Target, pyridoxamine 5'-phosphate oxidase from Micrococcaceae: MINQPPVSGTQVLTADRCWGFLREATVGRLAFVLNGKPEIYPVNFVVDHGSMVFRTANGRKLLALADGGEVAFEADGTTNAGAAAWSVIVKGRAVAISRTDDLLDTVFLPLHPWENGTKERFVRVTPETITGRLFSVAGLAAWQPPLDSATRAGAE

Starting design, a 67-residue minibinder: MSEDALLHIINGGKRLREQYEAGIIPSLDDLVAEVRKWFSDNGYDKTPEQLALQYALIAKFRRRFGQ

Co-folded model of the target and the binder:
Amino acid sequence: MINQPPVSGTQVLTADRCWGFLREATVGRLAFVLNGKPEIYPVNFVVDHGSMVFRTANGRKLLALADGGEVAFEADGTTNAGAAAWSVIVKGRAVAISRTDDLLDTVFLPLHPWENGTKERFVRVTPETITGRLFSVAGLAAWQPPLDSATRAGAE
Amino acid sequence: MSEDALLHIINGGKRLREQYEAGIIPSLDDLVAEVRKWFSDNGYDKTPEQLALQYALIAKFRRRFGQ
């Protein structure tokens, strides 16, 4: 059995651990700038050879960026049976997967779309930076509200 | 070939790969036969481009699962 060391406060993750956590996740948030305005929305993704690939049913706005536009991506989750939380940020460039042979290779990716989209696009993010943190959630589990009559009645 | 048809072929390929990995399609030879049948059932076996896509998908499955 592999034991994780206790998490004390916040740890900065190595790149290898960041990629390890990303491989366990299926949904993240993609952020970009379009017409001078920030945009953010969830994407279903997979890790593929040190990059990320997503399918999106509403990818026409993203296609305007998928010729090398700058993006940021974030995913988060829990580990250590819920005692710790992680967050990973990838910054890089988005490129559409448009060559037929490259599109056929996506057959092997375990992508699960959000819903039954009819016009999905495949977009790859080539990372320029990856950073992550791991932190304890034990303080949240130990929190209790004050036990006075008004607070107890309101909390029911 | 239209973009819609190409995406349809990719999604069909993913479903067949999943069925093979789940054991529903029990062998690589059966997977290859299912690809040929799927292309035929959907009318994607009429042009040289469509036949080339079928061959390419089969070759990728043989490469991935055969060696």

The site centres on a target helix running from T100 to F108, which presents the nonpolar L103, L104, V107 and F108 beside two acids, D101 and D105. The helix leads into a loop carrying L109, L111, H112, P113 and W114, and then into a strand with R121 and F122.

The binder meets this surface with its first and third helices. On helix 1, E3 and D4 form salt bridges with target R121 and K119, L6 and I10 rest against target T100 and L103, and K14 and R17 hydrogen-bond to the target backbone. On helix 3, K60 pairs with both target acids, while L53, L57, F61, R64 and F65 cover the patch formed by target L104, V107 and F108. All the structures and binding outcomes here come from computation, not from experiment.

The first step, E3L, leaves computed binding about where it was. The binder's glutamate forms a salt bridge with target R121, whereas leucine simply lies against that arginine. Either the charge pair is worth little or the new packing makes up for it, and the starting design stays in place.

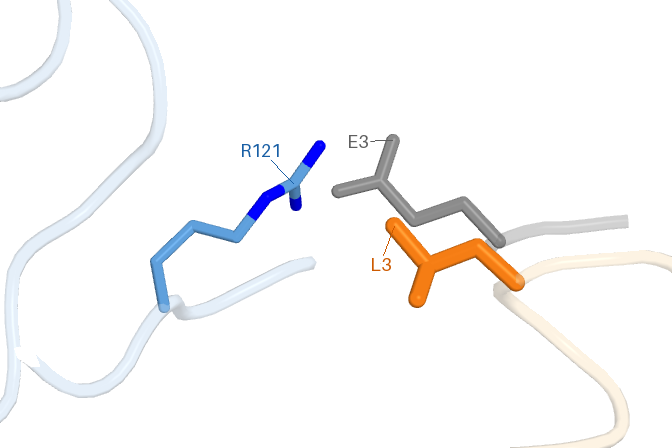
E3L beside target R121, with the old side chain in gray, the new one in orange and the target in blue. Throughout, dashed lines are the polar contacts of just the one model drawn; some don't hold up in repeat predictions, and the text doesn't count them.

Next comes K14M, and computed binding goes up sharply. The lysine hydrogen-bonds to the backbone of target T106 and L109 and touches V107. Methionine gives up those bonds, keeps V107 and reaches target L111 and P113. This spot probably behaves as a nonpolar pocket, where a flexible, uncharged side chain avoids the cost of stripping water from a charge. The variant becomes the best design so far.

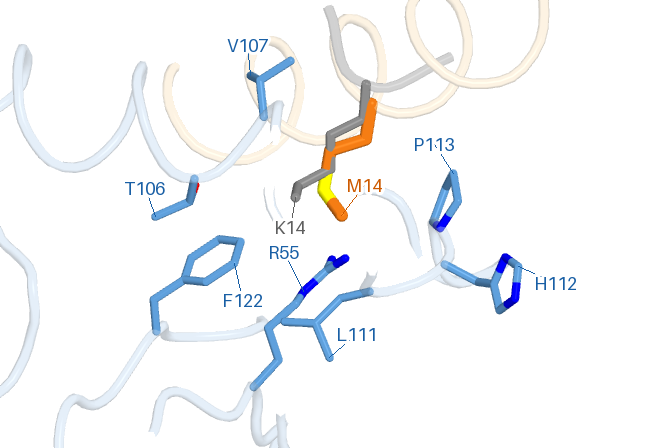
K14M among target T106, V107, L111, P113 and F122.

With M14 in place, E3S makes no appreciable difference to computed binding. Serine has no lasting contact with the target, so both the salt bridge and the packing against target R121 disappear. That suggests position 3 contributes little, and the change is not kept.

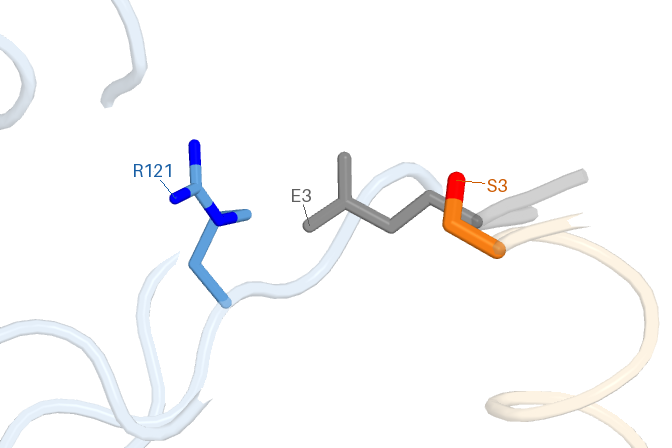
E3S and the neighbouring target residue R121.

Shortening the same acid with E3D is also predicted to be neutral. Aspartate retains the charge but, being one methylene shorter, only grazes target R121. A salt bridge open to water often earns little, which would fit the similar results for leucine, serine and aspartate. E3 stays.

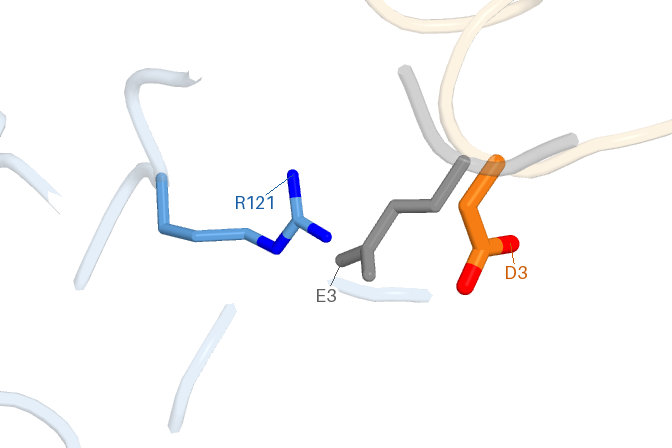
E3D, shown with target R121.

The following step combines R15N and L57H, and the pair is predicted to destabilize the complex severely. In the best design so far, binder R15 lies against target P113, and binder L57 against target L104 and V107. The variant cannot be placed reliably on the target, so there are no new contacts to read. A polar histidine on a nonpolar patch is a plausible cause, but its effect cannot be separated from that of R15N. Both are dropped.

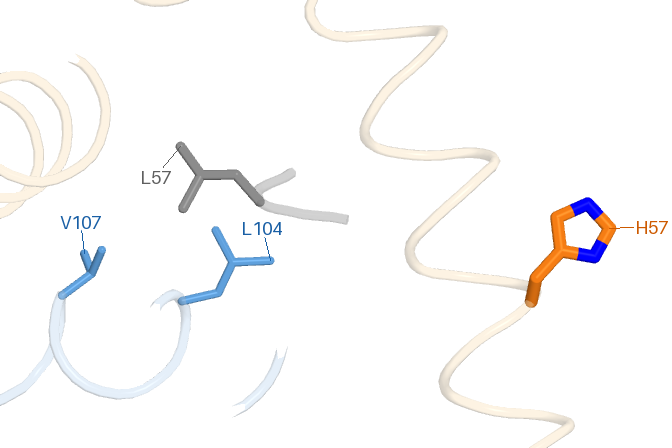
L57H near target L104 and V107, with the variant laid onto the earlier design's pose.

With K60M, computed binding goes down steeply. Methionine still covers target L104 and F108, as the lysine's hydrocarbon stem does, but it cannot form the salt bridges to target D101 and D105. Since that packing survives, the missing charge is the likely cause. Unlike the pair at position 3, these salt bridges seem to matter a great deal, and K60 is retained.

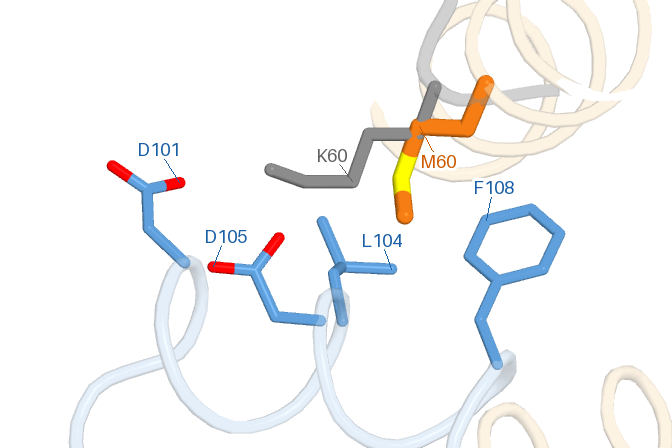
K60M facing target D101, L104, D105 and F108.

Trimming one carbon with I10V is predicted to stabilize the complex. The isoleucine contacts target L103, L104, V107 and F122, and valine keeps all of these except L104. Elsewhere, binder L57 loses touch with target L104, and binder F65 with target F108. The contacts do not explain the gain, though a smaller residue may let helix 1 settle more comfortably. V10 joins M14 in the best design so far.

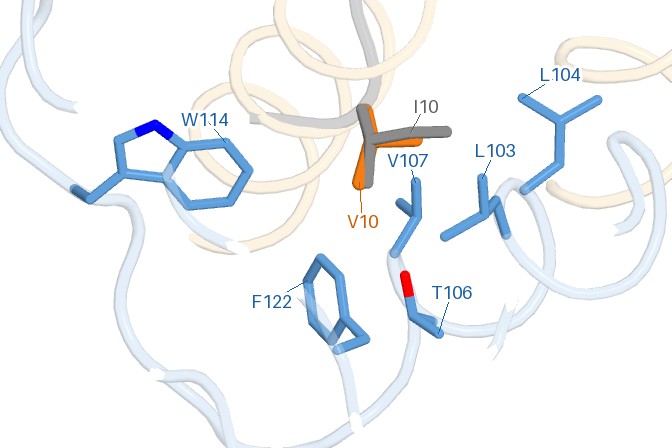
I10V surrounded by target L103, L104, V107, W114 and F122.

Computed binding holds steady after E18M. The binder's glutamate hydrogen-bonds to target H112 and lies against both H112 and P113. Methionine keeps only P113, while binder M14 picks up target F122. The bond to the histidine appears dispensable, or else is offset by the new packing, and the design keeps E18.

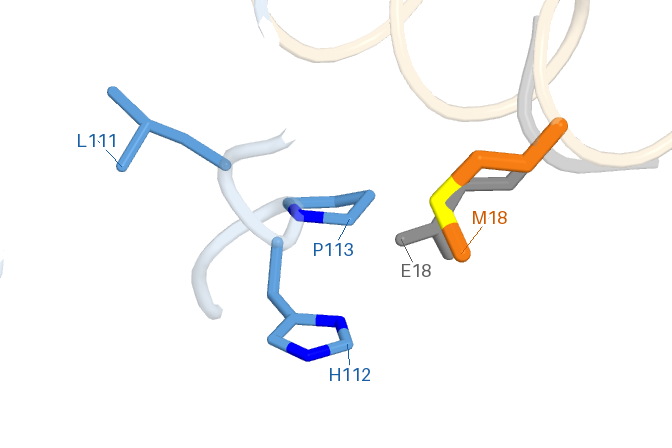
E18M alongside target L111, H112 and P113.

M14R sends computed binding far down. At this stage the methionine nestles among target V107, L111, P113 and W114. Arginine instead hydrogen-bonds to target T106, leans on F122 and brings its charge close to the target's R55, while binder V10 loses target V107 and F122. Lysine and arginine both make hydrogen bonds here and both fare much worse than methionine, which suggests that the pocket disfavors a positive charge. M14 remains.

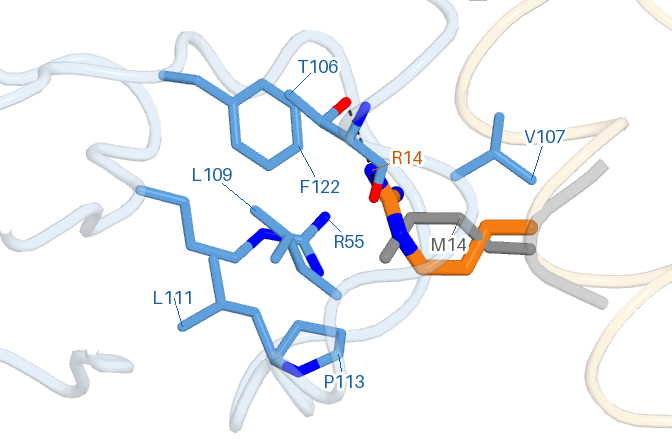
M14R with target R55, T106, V107, L111, P113 and F122.

The next change, R17F, has essentially no effect on the predicted stability of the complex. Arginine donates hydrogen bonds to the backbone of target V107, L109 and L111, where the helix ends. Phenylalanine replaces them with nonpolar contact to target V107 and F108. These look like two comparably useful ways of holding the same corner, and R17 is left as it is.

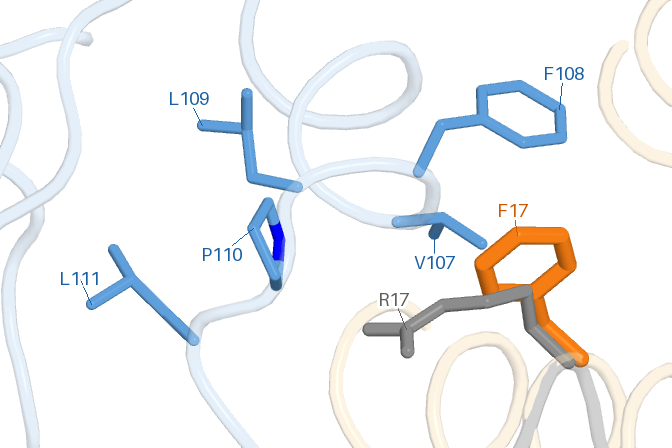
R17F next to target V107, F108, L109 and L111.

When R17I and L57T are made together, computed binding drops a long way. They remove the arginine that bonds to the target backbone and the leucine that covers target V107, and the model finds no dependable arrangement for the new complex. Either change could be responsible. Both paired variants with a more polar residue at binder position 57 do badly, which casts suspicion on that position without isolating it. Neither change is carried forward.

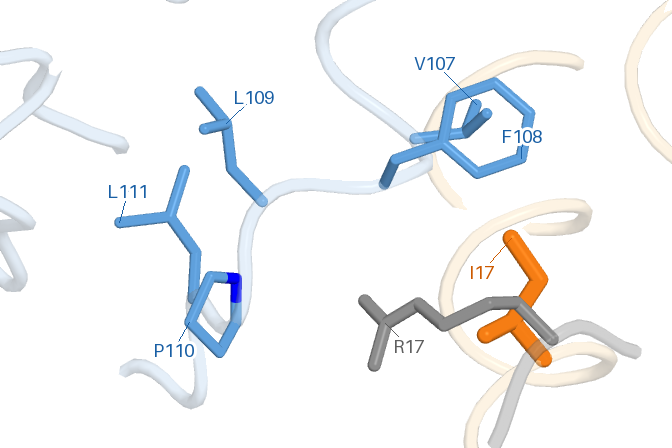
R17I, shown with target V107, F108, L109 and L111.

K60R leaves computed binding much the same. Arginine reproduces the lysine's salt bridges to target D101 and D105, along with its packing against L104 and F108. Set beside the methionine result, this argues that the position needs a positive charge on a long stem, and that either basic residue will serve. The lysine stays.

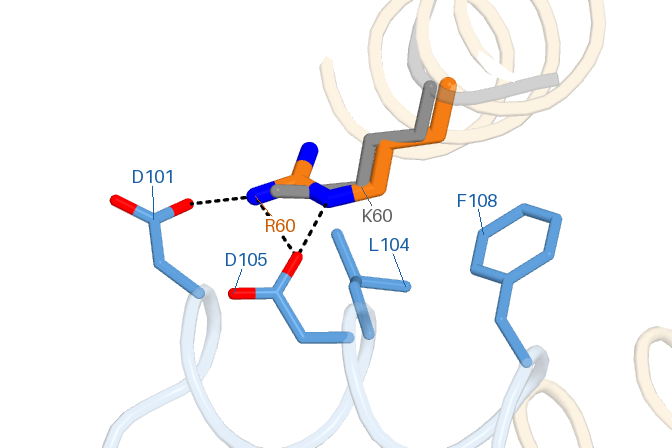
K60R opposite target D101, L104, D105 and F108.

Introducing a ring with N11Y is predicted to destabilize the complex. The asparagine sits against target P113 and W114 and hydrogen-bonds to the W114 backbone. Tyrosine contacts target R55, P113 and F122 and bonds to the backbone of E120 instead, and binder R15 loses its own bond to the target W114 backbone. The new contacts apparently fail to repay the lost hold on that part of the loop, so N11 is kept.

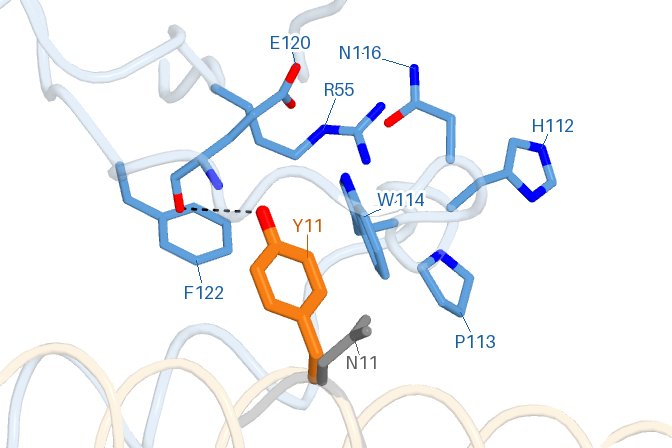
N11Y among target R55, P113, W114, E120 and F122.

Reversing a charge with R17E brings computed binding down heavily. Glutamate touches target F108 but cannot donate hydrogen bonds to the backbone of V107, L109 and L111. Losing those bonds is unlikely to be the whole story, because phenylalanine loses them too and is tolerated. More probably, a negative charge is unwelcome near the carbonyl oxygens at the end of the target helix, and glutamate offers too little nonpolar surface in return. The change is discarded.

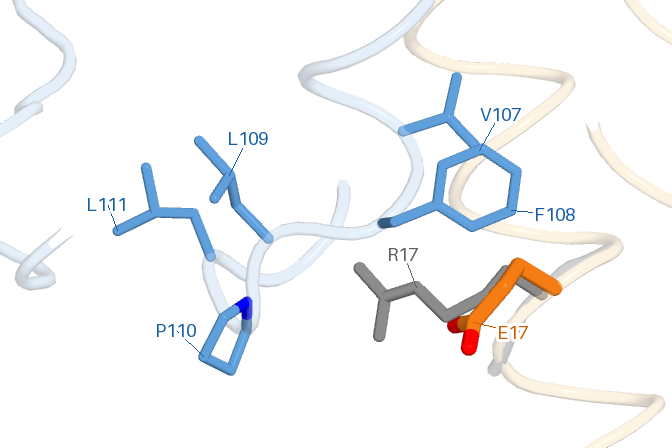
R17E beside target V107, F108, L109 and L111.

On helix 3, F61M neither raises nor lowers computed binding noticeably. The phenylalanine spans target V107 and F108, whereas methionine reaches only F108, and binder F65 regains contact with that same target ring. An aromatic residue seems unnecessary at position 61 when another sizeable nonpolar one takes its place. The best design so far keeps F61.

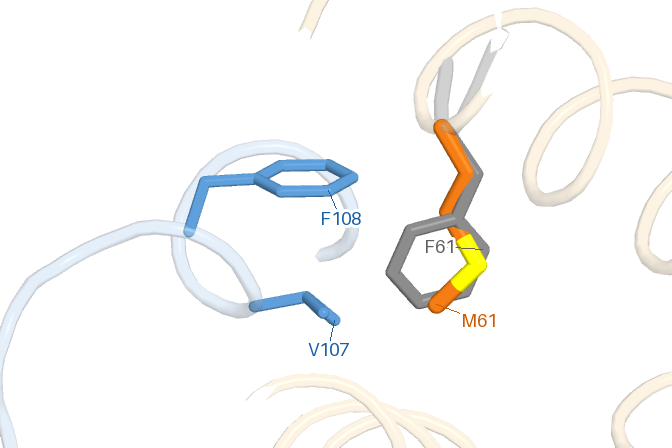
F61M against target V107 and F108.

Back on helix 1, L7R is predicted to destabilize the complex greatly. Leucine rests on target R121 and F122. Arginine gains a hydrogen bond to the backbone of target E120, but it loses F122 and sets its charge next to R121, which also parts from binder E3. Since the E3 salt bridge has already proved expendable, repulsion and lost nonpolar packing are the likelier causes. L7 stays.

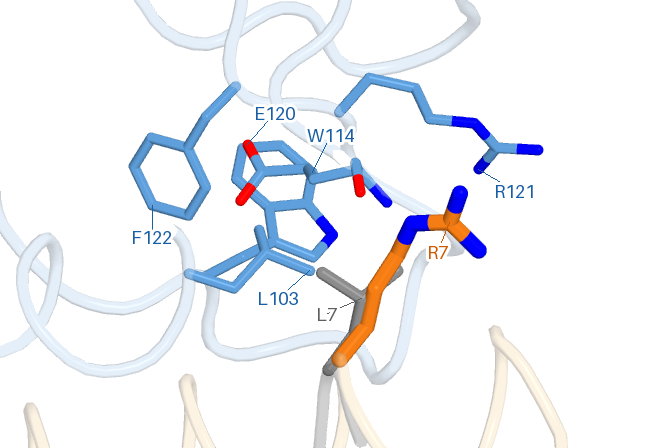
L7R near target E120, R121 and F122.

Computed binding also goes down by a wide margin with L6F. The leucine touches target T100 and L103, and phenylalanine keeps both while adding L104. Along the helix, however, binder L7 loses target F122, binder V10 loses target V107, and binder E18 no longer packs against target H112. The bulky ring may wedge helix 1 out of its seat, gaining locally at its neighbours' expense. It is not adopted.

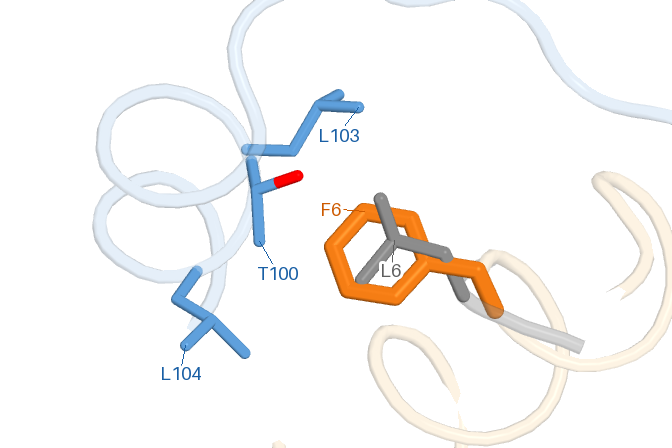
L6F with target T100, L103 and L104.

The step to N11F lowers computed binding. Phenylalanine lies against target R55 and F122, giving up the asparagine's contacts with P113 and W114, including the backbone hydrogen bond. The salt bridge from binder D4 to target K119 goes as well. Both aromatic replacements point to a preference for a small polar residue that can bond to the loop, and N11 again remains.

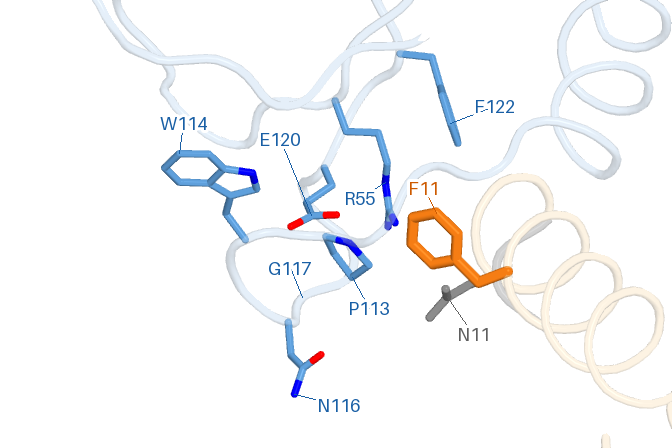
N11F amid target R55, P113, W114 and F122.

Making L6V and L53V together is predicted to stabilize the complex. Binder V6 keeps the leucine's contacts with target T100 and L103, and binder V53 settles against target L104, which L53 only brushes. Further along, binder V10 gains target W114, and binder M14 trades target L111 for F122. The smaller side chains may allow a closer fit, which would agree with the result for phenylalanine at position 6, but neither change can be credited alone. Both are kept.

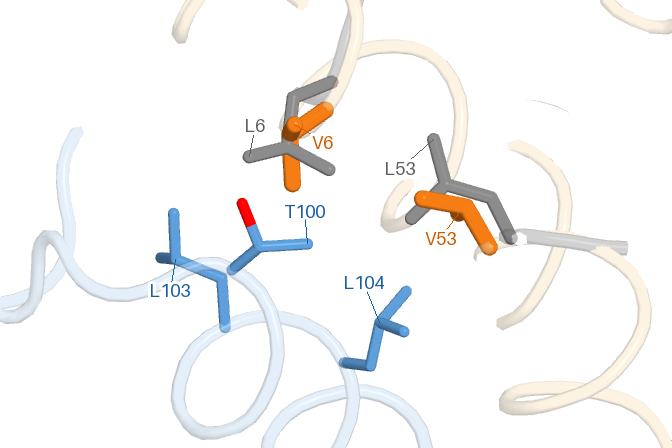
L6V and L53V beside target T100, L103 and L104.

The best design overall carries L6V, I10V, K14M and L53V: MSEDAVLHIVNGGMRLREQYEAGIIPSLDDLVAEVRKWFSDNGYDKTPEQLAVQYALIAKFRRRFGQ

Its computed binding is far above that of the starting design, and its interface is modelled with confidence.

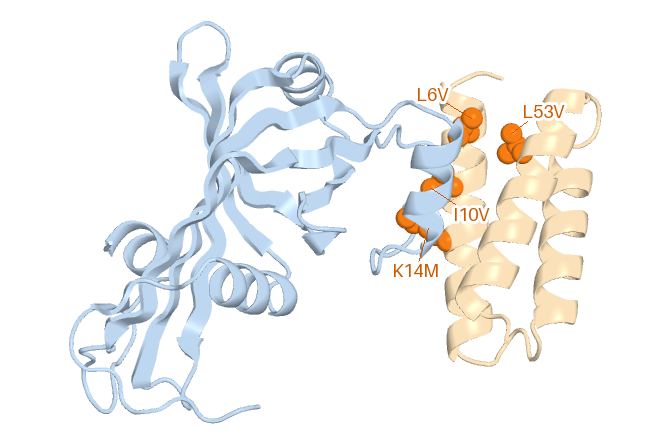
The whole final complex, with the target in pale blue, the binder in pale orange and the side chains that differ from the start as orange spheres.

For this target, the predictions favor a closely fitted nonpolar face on binder helix 1. Position 14 does best with methionine, uncharged and flexible, against target V107, P113 and F122, and position 7 with leucine over target R121 and F122. Compact side chains suit the surface around target L103 and L104: valine at binder position 10, and valines at 6 and 53, which are supported only as a pair. On helix 3, nonpolar residues at 57 and 61 cover target V107 and F108, although the evidence for 57 comes entirely from paired changes.

Around that core, the predictions favor lysine or arginine at binder position 60 to meet target D101 and D105, and asparagine at 11 to bond to the backbone of target W114. Binder position 17 can hold the end of the target helix through either arginine's hydrogen bonds or phenylalanine's packing, while positions 3 and 18 tolerate the replacements tried. The features predicted to weaken binding, and so best avoided, are a positive charge at 7 or 14, a negative charge at 17, loss of the charge at 60, and bulky aromatic rings at 6 or 11.